# Reading the interface between a minibinder and a Prevotella DUF86 protein

The target is a DUF86 domain-containing protein from an unclassified Prevotella, possibly just one domain of it: MREPLKDKNRLEHIVSAIDIILDRAAGMSLEELTADRMLYGGIVYHTMIIGEAAYKLSQEFVTTHPETPWVKIADMRHHLVHGYYQVDAHIVWLVIQNNLRPLREQVSRYLSETDWEEWEKQKFTPQTNPNRK

The starting design is a 68-residue minibinder: QTDEYKDMLIEMIEHFVDMSGGNKKAEALLDKVENTAKSEEELFEMLEELFKIMAEYFKEYDEEDENQ

This is the structural model for those sequences.
Amino acid sequence: MREPLKDKNRLEHIVSAIDIILDRAAGMSLEELTADRMLYGGIVYHTMIIGEAAYKLSQEFVTTHPETPWVKIADMRHHLVHGYYQVDAHIVWLVIQNNLRPLREQVSRYLSETDWEEWEKQKFTPQTNPNRK
Amino acid sequence: QTDEYKDMLIEMIEHFVDMSGGNKKAEALLDKVENTAKSEEELFEMLEELFKIMAEYFKEYDEEDENQ
Repeated sequence: MREPLKDKNRLEHIVSAIDIILDRAAGMSLEELTADRMLYGGIVYHTMIIGEAAYKLSQEFVTTHPETPWVKIADMRHHLVHGYYQVDAHIVWLVIQNNLRPLREQVSRYLSETDWEEWEKQKFTPQTNPNRK
Repeated sequence: QTDEYKDMLIEMIEHFVDMSGGNKKAEALLDKVENTAKSEEELFEMLEELFKIMAEYFKEYDEEDENQ
């Protein structure tokens, strides 16, 4: 049985997924994004990973970092997983154009400025809020 | 392009197997992709299957947490 991922690891997953998406899709028009269904599916997959990682962050981390809209980011997983073929590709495209770079910069800053040794000493139980409603 | 798509799909399924703690349907799909997928159409069908497996996994995971 694997140990639950910690807040640091969740943030690292967000950055990695953003980098994959931007490497593959930055600068694409909406038409280009949807022309290759395999690439589009890969973009949607990594967008869901960002949402899942945000969903699994501790409540303490979320409330300490309110600049980032964690609840909205986490909701992407729910919408994409249950409606992948029905999701408006224009919305996915807007996320790529407008939201990923600012998010990457915020998360990279959080990673660099947080004393992870001190953060991980706190008495957080394993991530216990995947059903934050 | 087919080899590139296949590699991409394998990486995604491997990542999901790890994230899900060894999801058995995803492990079987990985085997299927590695051994049988030969065309873009077949790869796309398997990508769609991955999303179905993921939807099932997230639904079960969410339900388990609600019961605790």

The site is mostly helical. The binder's first and third helices cover a largely nonpolar stretch of the target that includes Met38, Gly41, Tyr45 and Met48. The target's Asp36 and Arg37 lie at one end, and its Glu52, Lys56 and Arg77 at the other. Every structure and binding outcome here is computed, not measured.

## 1. Phenylalanine in place of Glu41

In this variant, the predicted bond with the target is weaker than in the running best, here the starting design. Glu41, on the binder's third helix, forms a salt bridge with the target's Arg37. Phenylalanine finds no steady partner, and the binder's Glu48 pairs with Arg37 instead. A bulky ring may suit this polar edge poorly, though the contacts don't settle the cause.

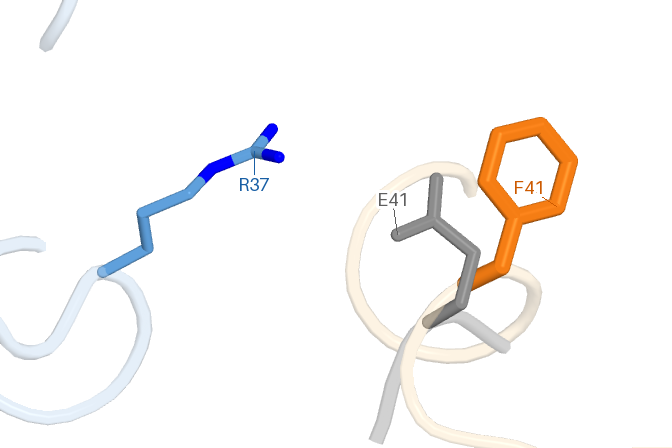
Phenylalanine in place of Glu41 near the target's Arg37, with the old side chain gray, the new one orange and target residues blue. Each close-up shows one of several predicted models, with close polar atoms joined by dashes; only those that persist from model to model count as bonds in the text.

## 2. Tyrosine in place of Phe58

With tyrosine at this third-helix position, the target is predicted to be engaged about as well as by the running best. The ring still lies against the target's Glu52, Arg77 and Val81, and also reaches Met48. The added hydroxyl seems merely tolerated, and Phe58 stays.

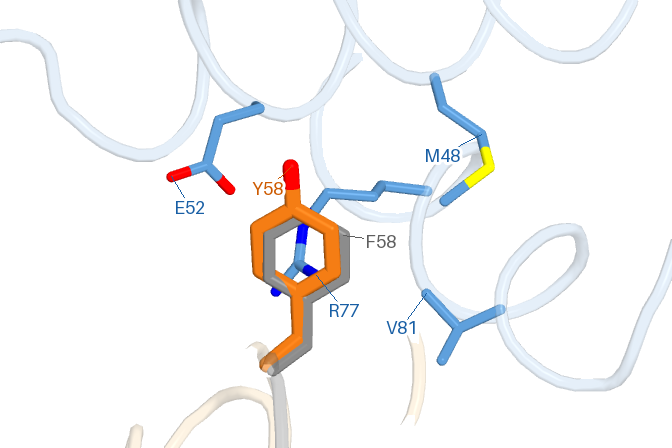
Tyrosine in place of Phe58, with the target's Met48, Glu52, Arg77 and Val81.

## 3. Glutamate in place of Tyr61

For this mutation, the computed verdict on binding is strongly favorable. Tyr61, late in the third helix, touches and hydrogen-bonds to the target's Lys56. Glutamate forms salt bridges with both Lys56 and Arg77 and rests against the target's Tyr55, which also gains a hydrogen bond from the binder's Asp65. Pairing with these positive charges probably outweighs the repulsion from the target's nearby Glu52. This variant becomes the running best.

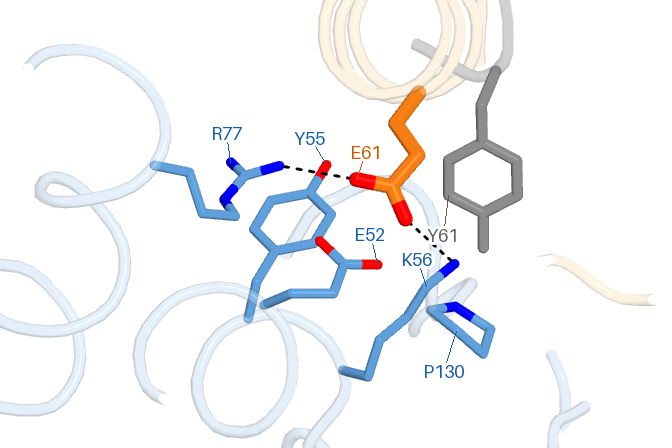
Glutamate in place of Tyr61, with the target's Glu52, Tyr55, Lys56 and Arg77.

## 4. Serine in place of Phe58

Introducing serine here is expected to lower binding. In the running best, Phe58 fits against the target's Met48, Glu52, Arg77 and Val81, while serine manages only a backbone hydrogen bond with Arg77. Since tyrosine is tolerated, the likely loss is the broad surface of an aromatic ring.

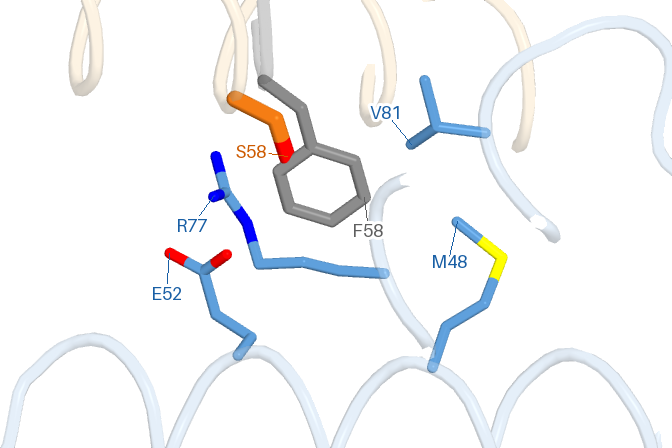
Serine in place of Phe58, with the target's Met48, Glu52, Arg77 and Val81.

## 5. Glutamine in place of Phe44

Bearing glutamine here, the binder holds the target with about the same predicted strength. Both side chains lean from the third helix onto the target's Arg37 and Met38, so a ring appears unnecessary for that contact. The mutation is not kept.

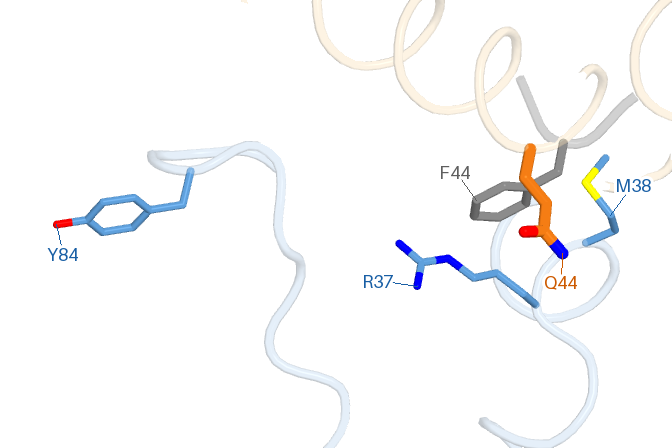
Glutamine in place of Phe44, with the target's Arg37, Met38 and Tyr84.

## 6. Glutamine in place of His15

In the Gln15 variant, the modelled bond with the target is stronger than in the running best. His15, on the first helix, hydrogen-bonds to the target's Tyr45 and touches Ile49. Glutamine keeps the hydrogen bond and settles against Tyr45 itself, while the binder's Phe16 loses contact with that ring. The flexible amide may simply fit the tyrosine better. Gln15 joins Glu61 in the running best.

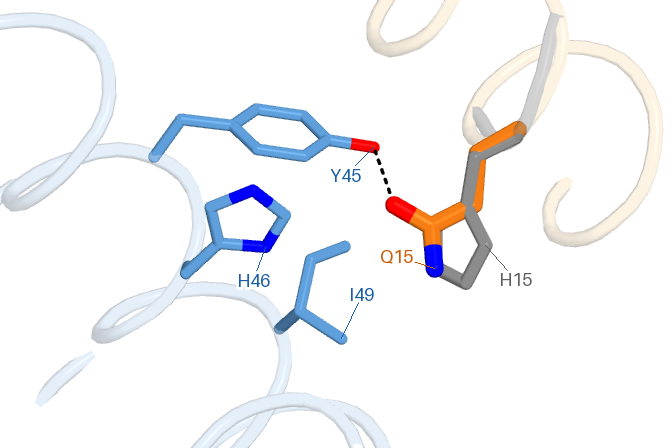
Glutamine in place of His15, with the target's Tyr45, His46 and Ile49.

## 7. Glutamate in place of Asp62

With this longer acid on the third helix, the target is engaged about as well as before in the prediction. The salt bridge to the target's Arg77 and the hydrogen bond to His78 both survive. Glu62 also reaches the target's Tyr55, which loses its backbone hydrogen bond with the binder's Glu61. Either acid seems to serve, and Asp62 stays.

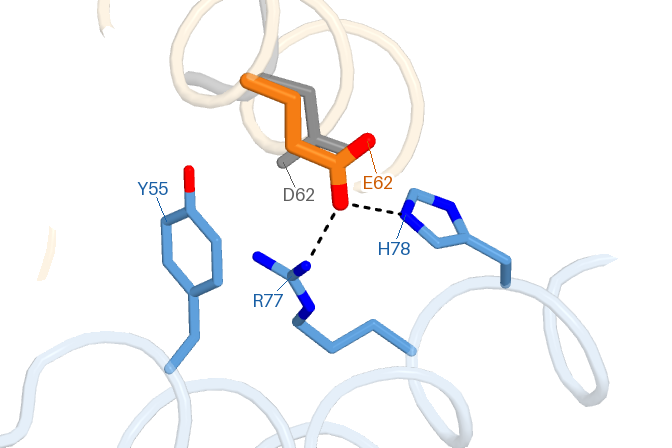
Glutamate in place of Asp62, with the target's Tyr55, Arg77 and His78.

## 8. Histidine in place of Phe51

The predicted verdict on histidine here is neutral. Phe51, midway along the third helix, nestles among the target's Gly41, Val44, Tyr45, Met48 and Tyr84. The smaller ring lets go of both tyrosines but hydrogen-bonds to the backbone of Gly41, which may compensate. Phe51 is retained.

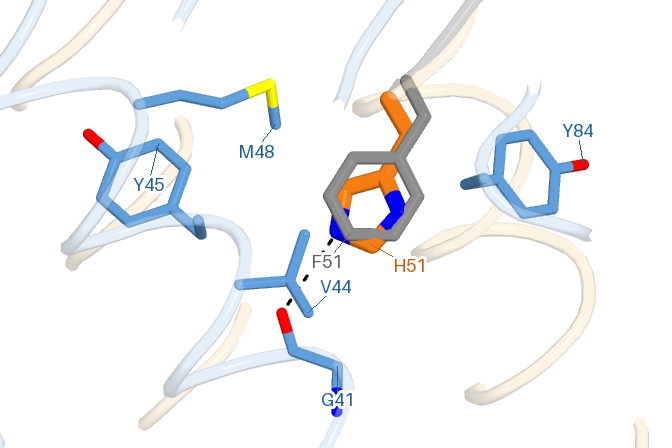
Histidine in place of Phe51, with the target's Gly41, Val44, Tyr45, Met48 and Tyr84.

## 9. Glycine in place of Met54

Introducing glycine is predicted to lower binding sharply. Met54 reaches from the third helix to the target's Tyr45 and Met48, whereas glycine makes no lasting contact. The binder's Gln15 loses its hold on Tyr45 too. Removing the side chain probably leaves a hollow in the nonpolar center, and glycine can also loosen a helix.

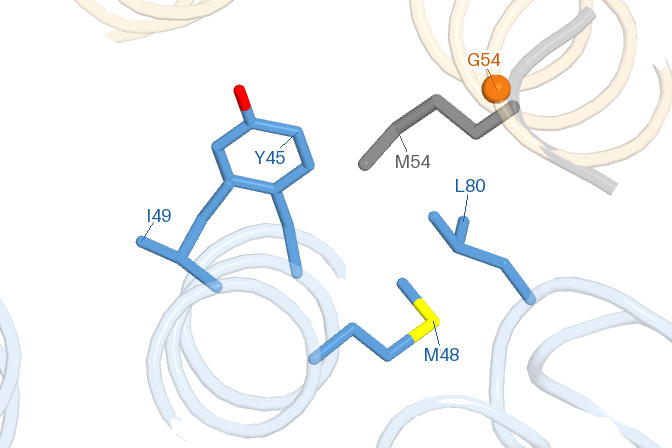
Glycine in place of Met54, with the target's Tyr45, Met48, Ile49 and Leu80.

## 10. Glutamine in place of Glu41

With this substitution, the binder's computed grip is essentially unchanged. The salt bridge with the target's Arg37 becomes a hydrogen bond, suggesting that the charge is dispensable. The running best keeps Glu41.

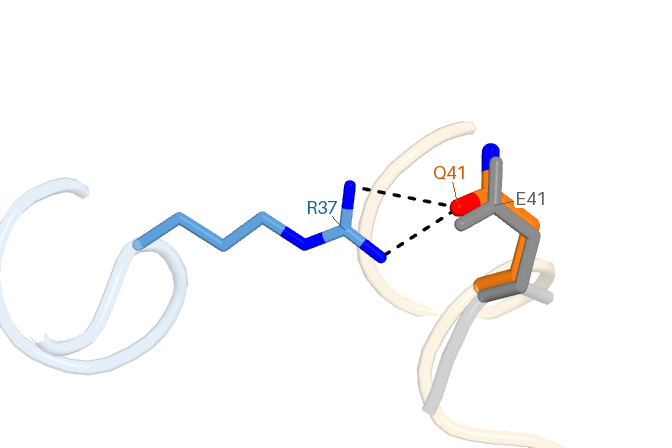
Glutamine in place of Glu41, with the target's Arg37.

## 11. Histidine in place of Met12

In the His12 variant, the predicted bond is about as strong as in the running best. Like methionine, this first-helix histidine covers the target's Gly42 and Tyr45 and has a backbone hydrogen bond with Tyr45. An added hydrogen bond to the target's His46 brings no evident gain, so Met12 stays.

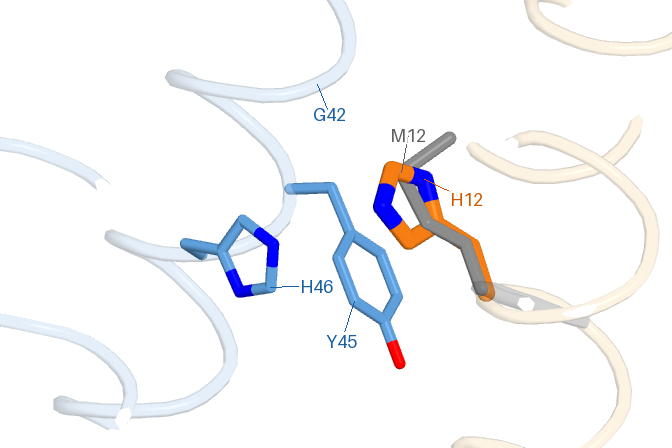
Histidine in place of Met12, with the target's Gly42, Tyr45 and His46.

## 12. Aspartate in place of Glu40

With aspartate at this third-helix position, the target should be engaged about equally well, according to the prediction. Glu40 sits near the like charge of the target's Asp36, while the shorter acid avoids it and only grazes Arg37. That repulsion apparently costs little, and the mutation is set aside.

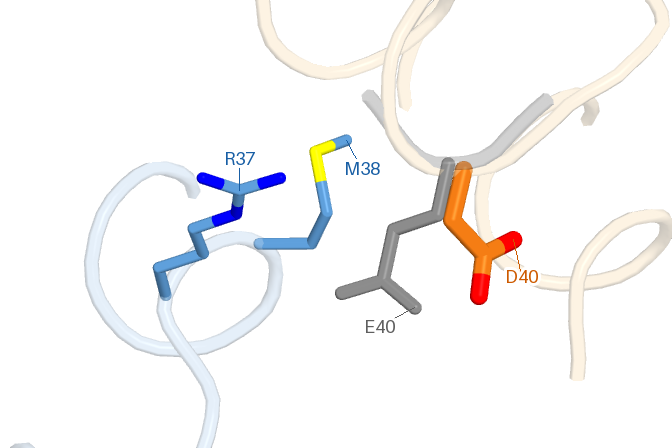
Aspartate in place of Glu40, with the target's Arg37 and Met38.

## 13. Methionine in place of Glu41

For methionine here, the computed verdict is neutral, and Glu41 stays. The salt bridge with the target's Arg37 disappears, and no steady contact replaces it. Losing that bridge is therefore unlikely to explain phenylalanine's poorer showing, which may owe more to its rigid bulk.

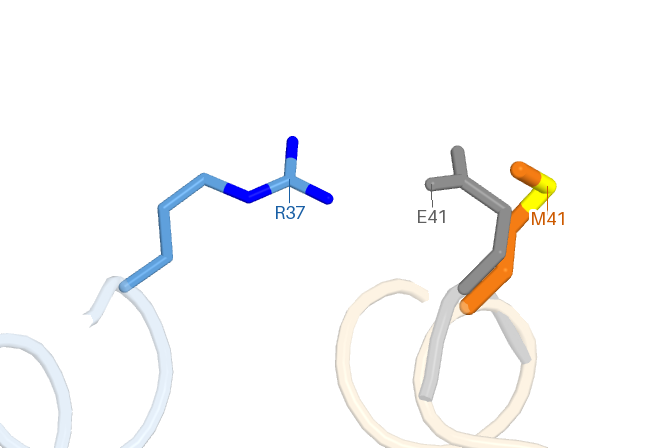
Methionine in place of Glu41, with the target's Arg37.

## 14. Arginine in place of Met19

Introducing arginine on the first helix is expected to leave binding intact. Met19 touches the target's Ile49 and Glu52, while arginine turns toward the target's His13 and forms no salt bridge with Glu52. The exchange appears roughly even and is not carried forward.

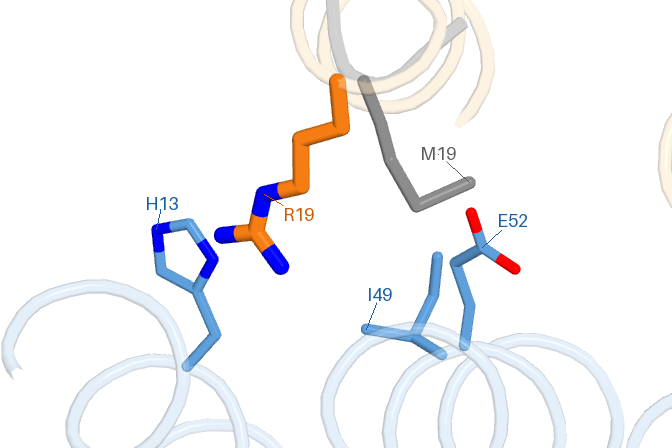
Arginine in place of Met19, with the target's His13, Ile49 and Glu52.

## 15. Valine in place of Phe44

Bearing valine here, the binder attaches with much the same modelled strength. Valine meets the target's Arg37 and Met38 but misses Tyr84, which Phe44 reaches in the running best. A small side chain seems sufficient, though it offers no reason to replace Phe44.

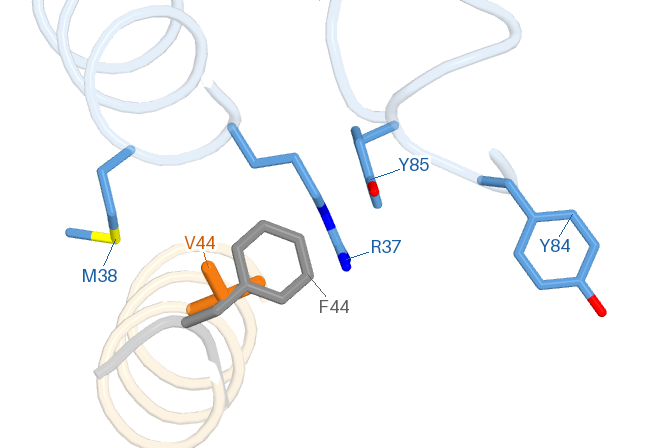
Valine in place of Phe44, with the target's Arg37, Met38, Tyr84 and Tyr85.

## 16. Arginine in place of Ala55

In the Arg55 variant, the predicted bond is about as strong as in the running best. The binder's Ala55, on the third helix, touches the target's Val81, whereas arginine finds no stable partner. That small contact probably contributes little. Alanine stays.

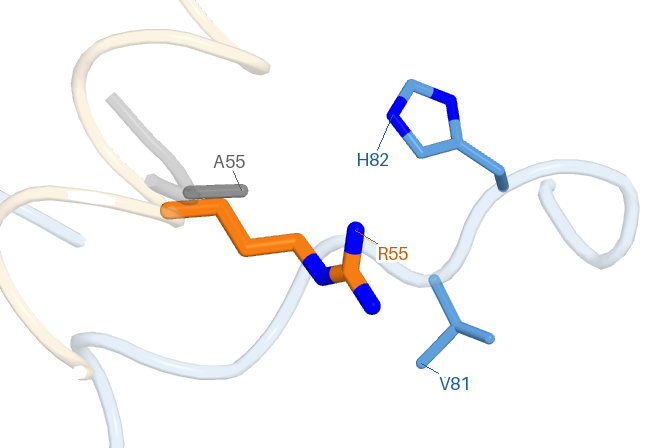
Arginine in place of Ala55, with the target's Val81 and His82.

## 17. Tyrosine in place of Phe44

With tyrosine here, predicted engagement is on a par with the running best, so Phe44 remains. Like glutamine and valine, tyrosine keeps contact with the target's Arg37 and Met38, and like valine it gives up Tyr84 at no clear cost.

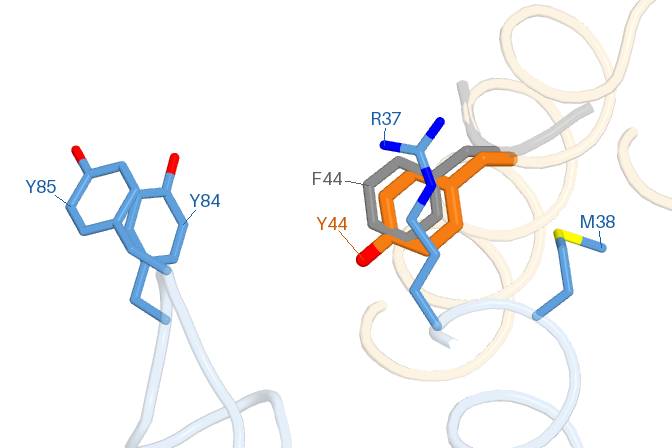
Tyrosine in place of Phe44, with the target's Arg37, Met38, Tyr84 and Tyr85.

## What this target wants

The best design overall carries glutamate in place of Tyr61 and glutamine in place of His15. It is predicted to bind far better than the start, with a confidently modelled interface.

Its sequence is: QTDEYKDMLIEMIEQFVDMSGGNKKAEALLDKVENTAKSEEELFEMLEELFKIMAEYFKEEDEEDENQ

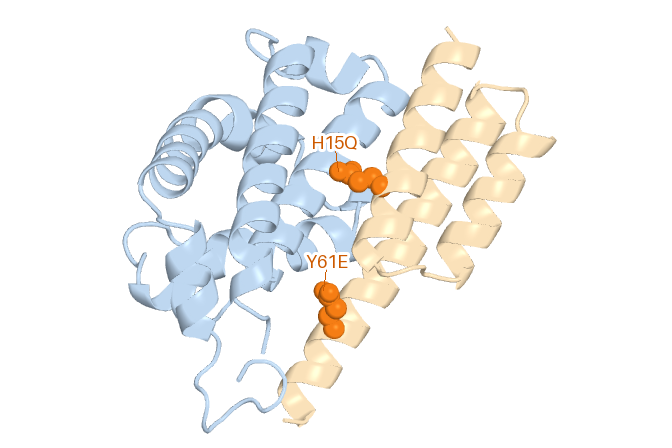
The whole final complex, with the target pale blue, the binder pale orange and the side chains that differ from the start as orange spheres.

The predictions favor a well-filled nonpolar center: methionine at binder position 54 against the target's Tyr45 and Met48, and phenylalanine or tyrosine at 58 against Met48, Glu52, Arg77 and Val81. Binder position 51 accepts phenylalanine or histidine, and 12 accepts methionine or histidine.

Around that center, they favor glutamate at binder position 61, pairing with the target's Lys56 and Arg77, and glutamine at 15, against Tyr45. Either acid works at 62. Binder positions 19, 40, 44 and 55 tolerate the replacements tried, and 41 needs no salt bridge. The changes to avoid, by these predictions, are glycine at 54 above all, then serine at 58 and phenylalanine at 41.